# Editing a minibinder against an HTH luxR-type domain-containing protein

The target is an HTH luxR-type domain-containing protein from Alcaligenaceae.

Target sequence: MSATALPATPPPTNSALNPNGNPAPGPVRTIKPLSKRQVSCLQWAAVGKTSWETARILGISESTVNFHLSNACAKLGVRGRRAAVVMALRLGLIVHLTA

Starting minibinder sequence: SDNVTITITAERIVKDGTVYFRFNVSVEGDGLIIYKLLTKPVLNEDGTVKHFNILRIEQYYYGENEDEEKEASDEELDEIFARMAELANALLAQ

Folding the sequences together gives this model.
Amino acid sequence: MSATALPATPPPTNSALNPNGNPAPGPVRTIKPLSKRQVSCLQWAAVGKTSWETARILGISESTVNFHLSNACAKLGVRGRRAAVVMALRLGLIVHLTA
Amino acid sequence: SDNVTITITAERIVKDGTVYFRFNVSVEGDGLIIYKLLTKPVLNEDGTVKHFNILRIEQYYYGENEDEEKEASDEELDEIFARMAELANALLAQ
Repeated sequence: MSATALPATPPPTNSALNPNGNPAPGPVRTIKPLSKRQVSCLQWAAVGKTSWETARILGISESTVNFHLSNACAKLGVRGRRAAVVMALRLGLIVHLTA
Repeated sequence: SDNVTITITAERIVKDGTVYFRFNVSVEGDGLIIYKLLTKPVLNEDGTVKHFNILRIEQYYYGENEDEEKEASDEELDEIFARMAELANALLAQ
């Protein structure tokens, strides 16, 4: 028996060992906290930095910055970095620092 | 490598003349991290991948402490995206 079936979607079928199927589908969402990197990337986006600028600031690749921002959007349940910044401010996850 | 094994598979998807890539990424170390990504490549003038626009992310973690969310390190992510670009470039060259 394979230890871990790759890539179950959150509501997996009877791929596990027991015949117990997953609960019936419903609009149950678990909001996971943002990682420190996701918060960092959002904070720089909030002050108007591009992903390229943020990548240079953090010493990582632009693709990695875009990944952190996309993951943050998914966790916040929004589309686009602008919406993610607004939601993060609303939830108190980042601070508004404008010069 | 350093106790971490990264495996990446790529699928080219063409819809309405637009090219997308679906990637399945596993990062196996102390536990197992799975990323399933639907992406659209942004290309350089020479047709190679500059970076990806990520349209959908699924992320799973399997380890001893399931309450702890684990993510790949920035170094691992940089490697992952570099290798994704290599795979996409190979598929685009066909």

Every structure and binding outcome here is a computational prediction, and none has been measured in the lab.

## Trial 1: D74H

The starting design is the first incumbent, the best design so far. D74, in its helix, forms a salt bridge with target R37, hydrogen-bonds to target H68 and rests against target I60. With histidine in its place, computed binding goes down sharply.

The edited binder cannot be placed on the target with confidence, so its contacts are unknown. A likely cause is that histidine lacks the negative charge that pairs with arginine. D74 stays.

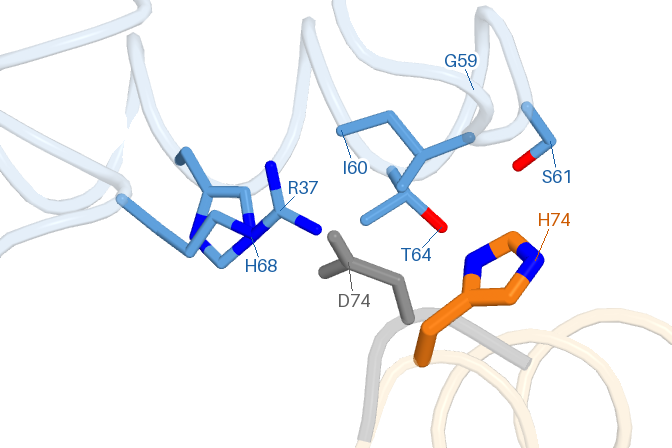
D74H is shown among target residues including R37, I60 and H68, with the old side chain gray, the new one orange and the target's residues blue. Each close-up shows one of several predicted models, with close polar atoms joined by dashes; the description keeps to bonds found in a majority of the models.

## Trial 2: I34V

Binder I34, on strand 3, has no consistent contact with the target. Shortening it to valine is predicted to be harmless, with no clear gain.

The binder settles differently, but valine finds no stable partner either. Both side chains are hydrophobic and well suited to strands, which may make them interchangeable here. The incumbent is unchanged.

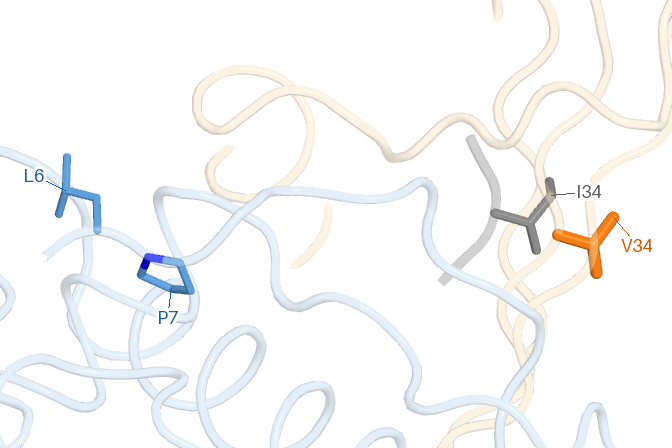
I34V is shown with target L6 and P7.

## Trial 3: I54T

On binder strand 4, I54 lies against target F67 and S70. Replace it with the smaller, more polar threonine, and the design is predicted to bind far better.

T54 touches the same residues and adds a backbone hydrogen bond to target S70. The binder repositions, and more of the strand engages: binder H51 hydrogen-bonds to target E62, while binder F52 makes backbone hydrogen bonds to target S63 and N66. The gain probably comes from this fuller fit of the strand along the target helix. The I54T design becomes the incumbent.

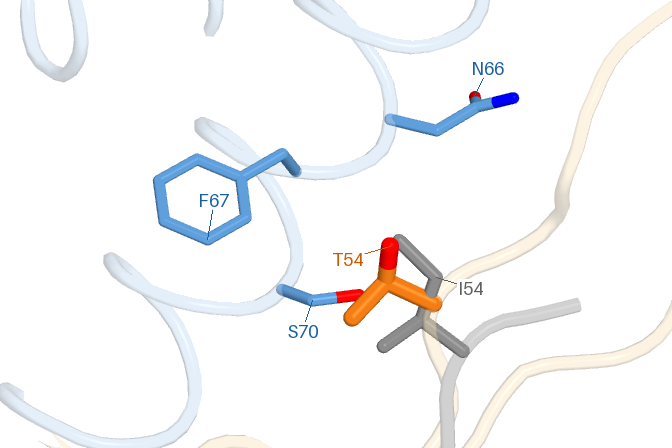
I54T is shown with target N66, F67 and S70.

## Trial 4: Y35W

Binder Y35 reaches from strand 3 to the aromatic ring of target F67. Enlarging it to tryptophan is predicted to be very harmful.

W35 still meets target F67, but the binder moves, and contacts along its helix disappear: binder D78 no longer rests against target I60, and binder F81 leaves target T64. The larger ring plausibly fits only by pushing the rest of the interface out of position. Y35 stays.

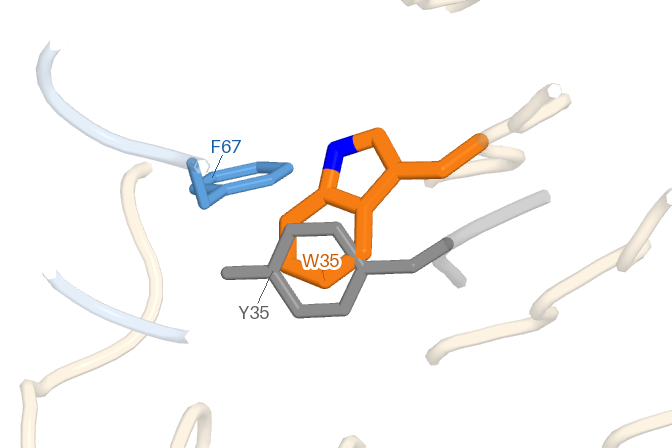
Y35W is shown with target F67.

## Trial 5: E28H

E28, on binder strand 2, has no regular partner on the target. When it becomes histidine, computed binding goes up.

The binder's placement changes, yet H28 makes no lasting contact either, so the contacts do not explain the gain. An indirect effect of removing the negative charge is one possibility. E28H joins I54T in the incumbent.

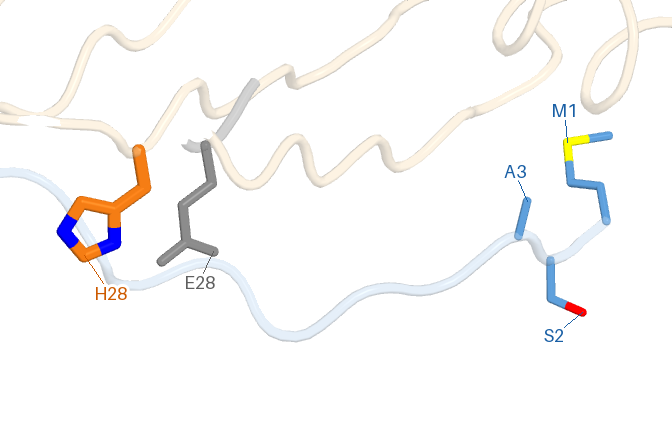
E28H is shown with target M1, S2 and A3.

## Trial 6: S26T + M84A

This trial changes binder S26, on strand 2, to threonine and binder M84, in the helix, to alanine. Neither original residue reliably touches the target. Together, the edits are predicted to be helpful.

The new residues also stay out of the interface, but the binder adjusts, and its D78 recovers a backbone hydrogen bond to target T64 seen in the starting design. Threonine favors strands and alanine favors helices, so the effect may work through the binder's own fold. Neither edit can be credited alone, and both enter the incumbent.

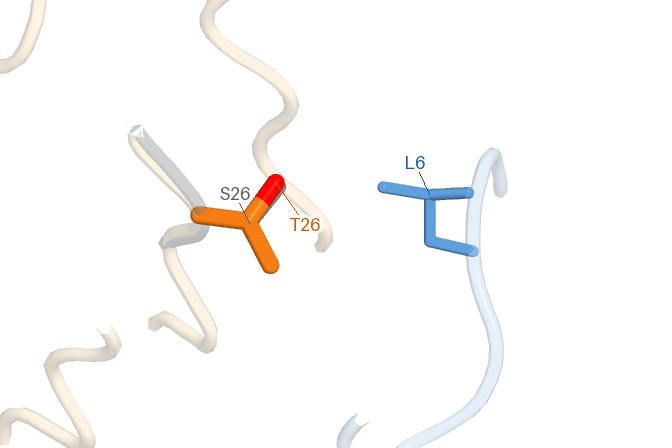
S26T is shown with target L6, with the old binder overlaid on the new placement.

## Trial 7: L55E

Binder L55, on strand 4, only grazes target S70. Swapping it for negatively charged glutamate leaves computed binding about level.

Although the binder moves, E55 has the same glancing contact. This side chain seems to contribute little, even with its neighbor T54 bonded to the target. The incumbent keeps L55.

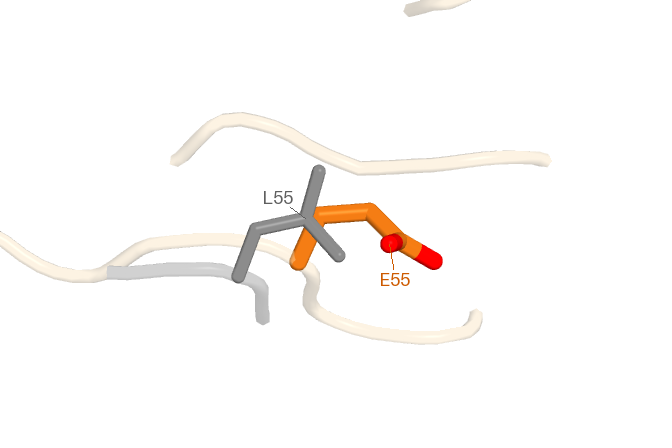
L55E is shown, with no target residue near enough to draw.

## Trial 8: L87Y

L87 sits in the binder's helix without a persistent target contact. With tyrosine there, the design is predicted to bind about as well as the incumbent.

The binder's position changes, but Y87 does not engage the target, so its ring and hydroxyl presumably have nothing to add. The edit is not kept.

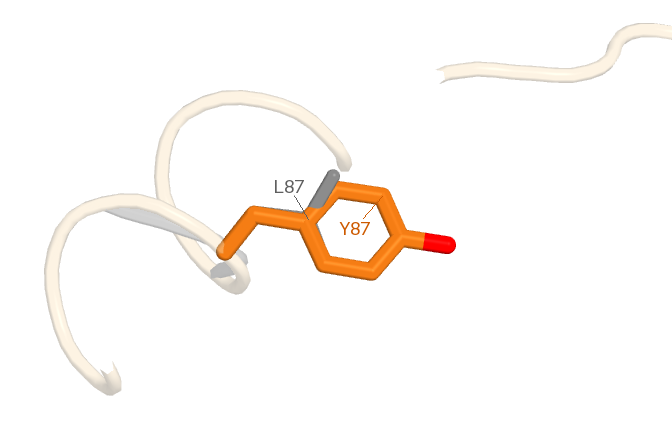
L87Y is shown with the old binder overlaid on the new placement and no target residue within drawing range.

## Trial 9: D78S

Binder D78, in the helix, hydrogen-bonds to the side chain and backbone of target S61. It also bonds to target T64, including through the backbone, and nestles against target I60 and S61. Cut back to serine, it gives a design predicted to bind far worse.

The binder is displaced, and S78 merely brushes target T64. Aspartate's charged carboxylate can accept several hydrogen bonds where the target's loop runs into a helix. Serine's short, neutral side chain probably cannot sustain that network. D78 stays.

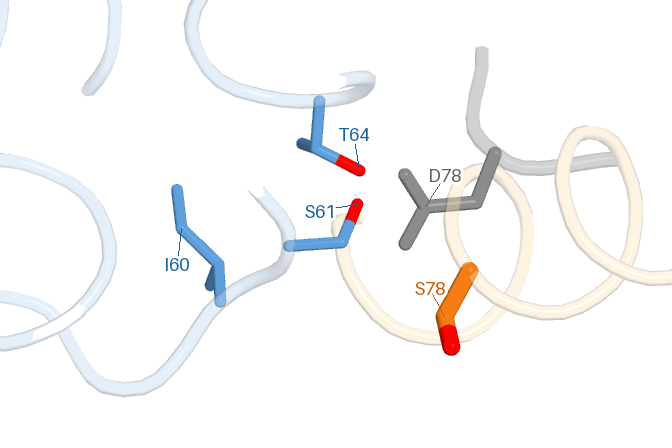
D78S is shown with target I60, S61 and T64.

## Trial 10: I57L

I57, on binder strand 4, sits against target F67, S70 and N71. Changing it to its isomer leucine is predicted to be harmless, though no improvement.

In the adjusted complex, L57 retains target F67 and N71 but loses S70. A hydrophobic side chain of this size appears sufficient with either branching pattern. The incumbent keeps I57.

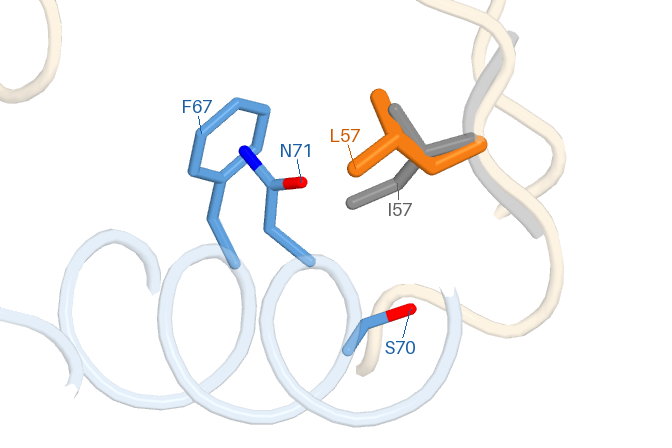
I57L is shown with target F67, S70 and N71, with the old binder overlaid on the new placement.

## Trial 11: T26N

Binder T26, introduced on strand 2 in trial 6, has no sustained contact with the target. Computed binding hardly changes when it becomes asparagine.

The binder reorients, and N26 likewise lacks a partner. Threonine therefore seems unnecessary here, although this does not settle which edit mattered in trial 6. T26 remains.

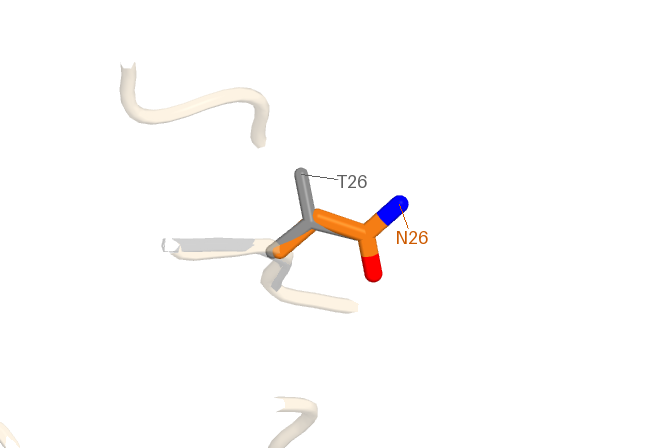
T26N is shown with the old binder overlaid on the new placement and no target residue near enough to draw.

## Trial 12: T54F

In the incumbent, T54 on strand 4 touches target S70 and makes a backbone hydrogen bond to it. With a bulky phenylalanine instead, the design is predicted to bind about equally well.

F54 keeps the backbone bond and lies across target S63, N66 and F67. As the binder moves, its L37 loses target F67, its I57 loses target S70, and its D78 loses the backbone bond to target T64. These gains and losses may cancel.

Since phenylalanine does as well as threonine, small size or polarity alone is unlikely to explain trial 3. What both variants share, and the isoleucine design lacks, is the backbone bond to target S70. The incumbent keeps T54.

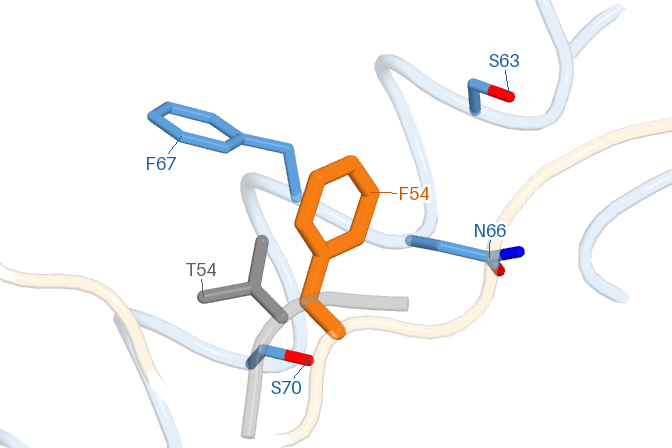
T54F is shown with target S63, N66, F67 and S70.

## Trial 13: N53D

Binder N53, on strand 4, hydrogen-bonds to target N66. Aspartate, similar in shape but negatively charged, is predicted to be a neutral substitution.

D53 preserves that bond despite some movement of the binder. Both side chains offer an oxygen that can accept a hydrogen bond, which may be all this site needs. N53 stays.

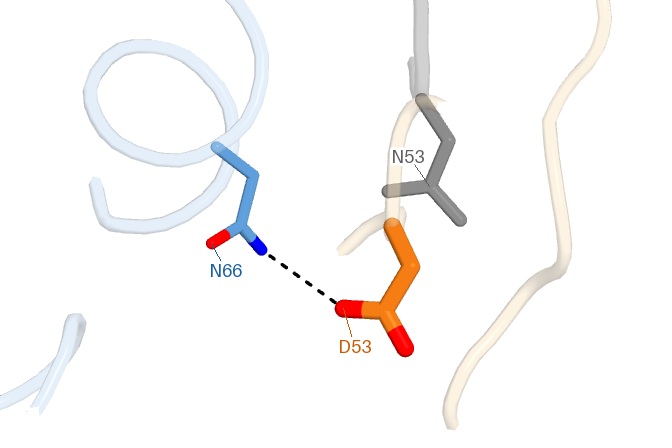
N53D is shown with target N66.

## Trial 14: E66L

E66 lies in a binder loop and has no dependable target contact. Replacing it with leucine leaves computed binding essentially where it was.

The complex rearranges, and binder L66 comes to rest against target N14. This new contact apparently adds little, perhaps because a hydrophobic side chain gains little from a polar partner. The edit is not carried forward.

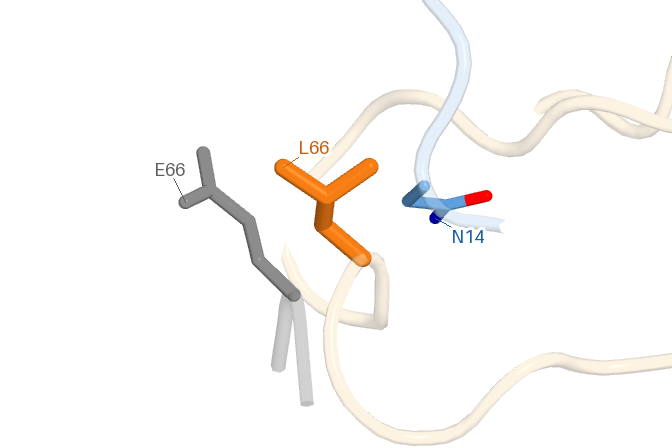
E66L is shown with target N14, with the old binder overlaid on the new placement.

## Trial 15: Q94I

Q94, at the binder's C-terminus, forms no stable contact with the target. An isoleucine here is predicted to be neither helpful nor harmful.

The binder sits differently, but I94 is no more engaged than glutamine, suggesting that the chain end matters little to the interface. The incumbent stands.

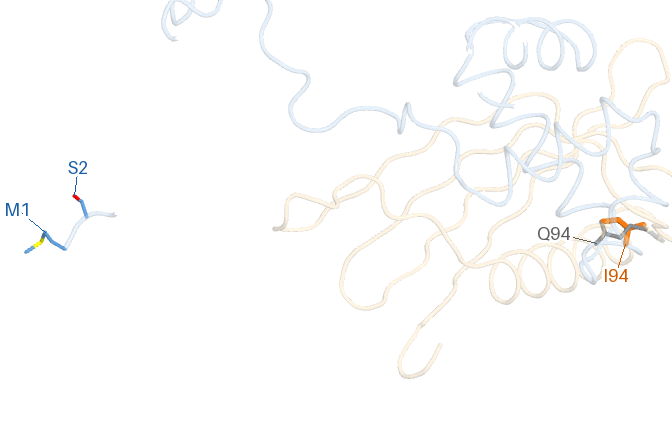
Q94I is shown with target M1 and S2.

## Trial 16: H28Q + H51N

Binder H28, on strand 2, has no consistent target contact, while binder H51, on strand 4, touches and hydrogen-bonds to target E62. Changing them to glutamine and asparagine, respectively, leaves computed binding about the same.

The binder moves, with Q28 still unengaged and N51 preserving both interactions with target E62. Asparagine can probably stand in for histidine as a hydrogen-bond donor, though the paired edits cannot be judged separately. Neither is kept.

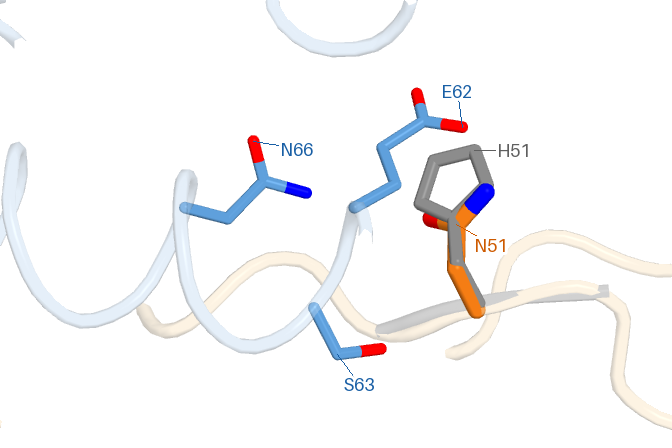
H51N is shown with target E62, S63 and N66.

## The best design

The best design in the series is the incumbent from trial 6, carrying S26T + E28H + I54T + M84A. It is predicted to bind far better than the start, and its interface is modelled with confidence.

Final sequence: SDNVTITITAERIVKDGTVYFRFNVTVHGDGLIIYKLLTKPVLNEDGTVKHFNTLRIEQYYYGENEDEEKEASDEELDEIFARAAELANALLAQ

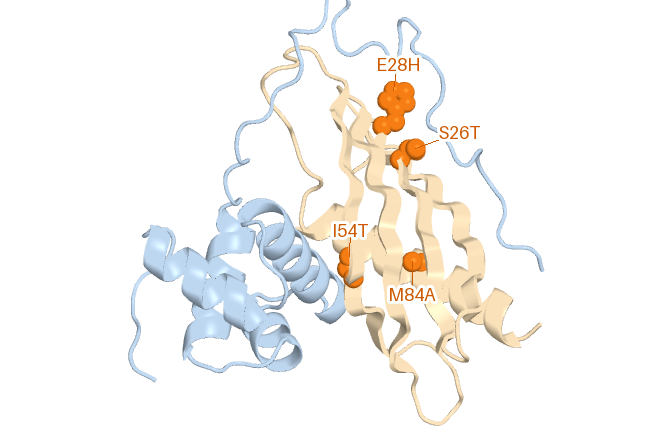
The whole final complex is shown with the target pale blue, the binder pale orange and the side chains that differ from the start as orange spheres.

## What this target wants from a binder

The predictions favor aspartates at binder positions 74 and 78. D74 pairs with target R37 and H68, and D78 bonds to target S61 and T64. Nearby loop glutamates add salt bridges, binder E69 to target K32 and binder E71 to target K75, though no trial tests them.

They also favor a well-fitted hydrophobic cluster around target F67, supplied by binder Y35, L37, I57, L77 and F81. Position 57 accepts isoleucine or leucine, while position 35 strongly prefers tyrosine to tryptophan.

Along binder strand 4, the favored arrangement has backbone hydrogen bonds from position 52 to target S63 and N66, and from position 54 to target S70. Threonine or phenylalanine serves at 54. Polar side chains complete this edge: histidine or asparagine at 51 for target E62, asparagine or aspartate at 53 for target N66, and the untested Q59 for target N71.

The choices to avoid, by these predictions, are histidine at binder position 74, serine at 78, tryptophan at 35 and isoleucine at 54. Edits away from the interface mostly leave computed binding unchanged, although E28H and the S26T + M84A pair are predicted to help without any lasting target contact of their own.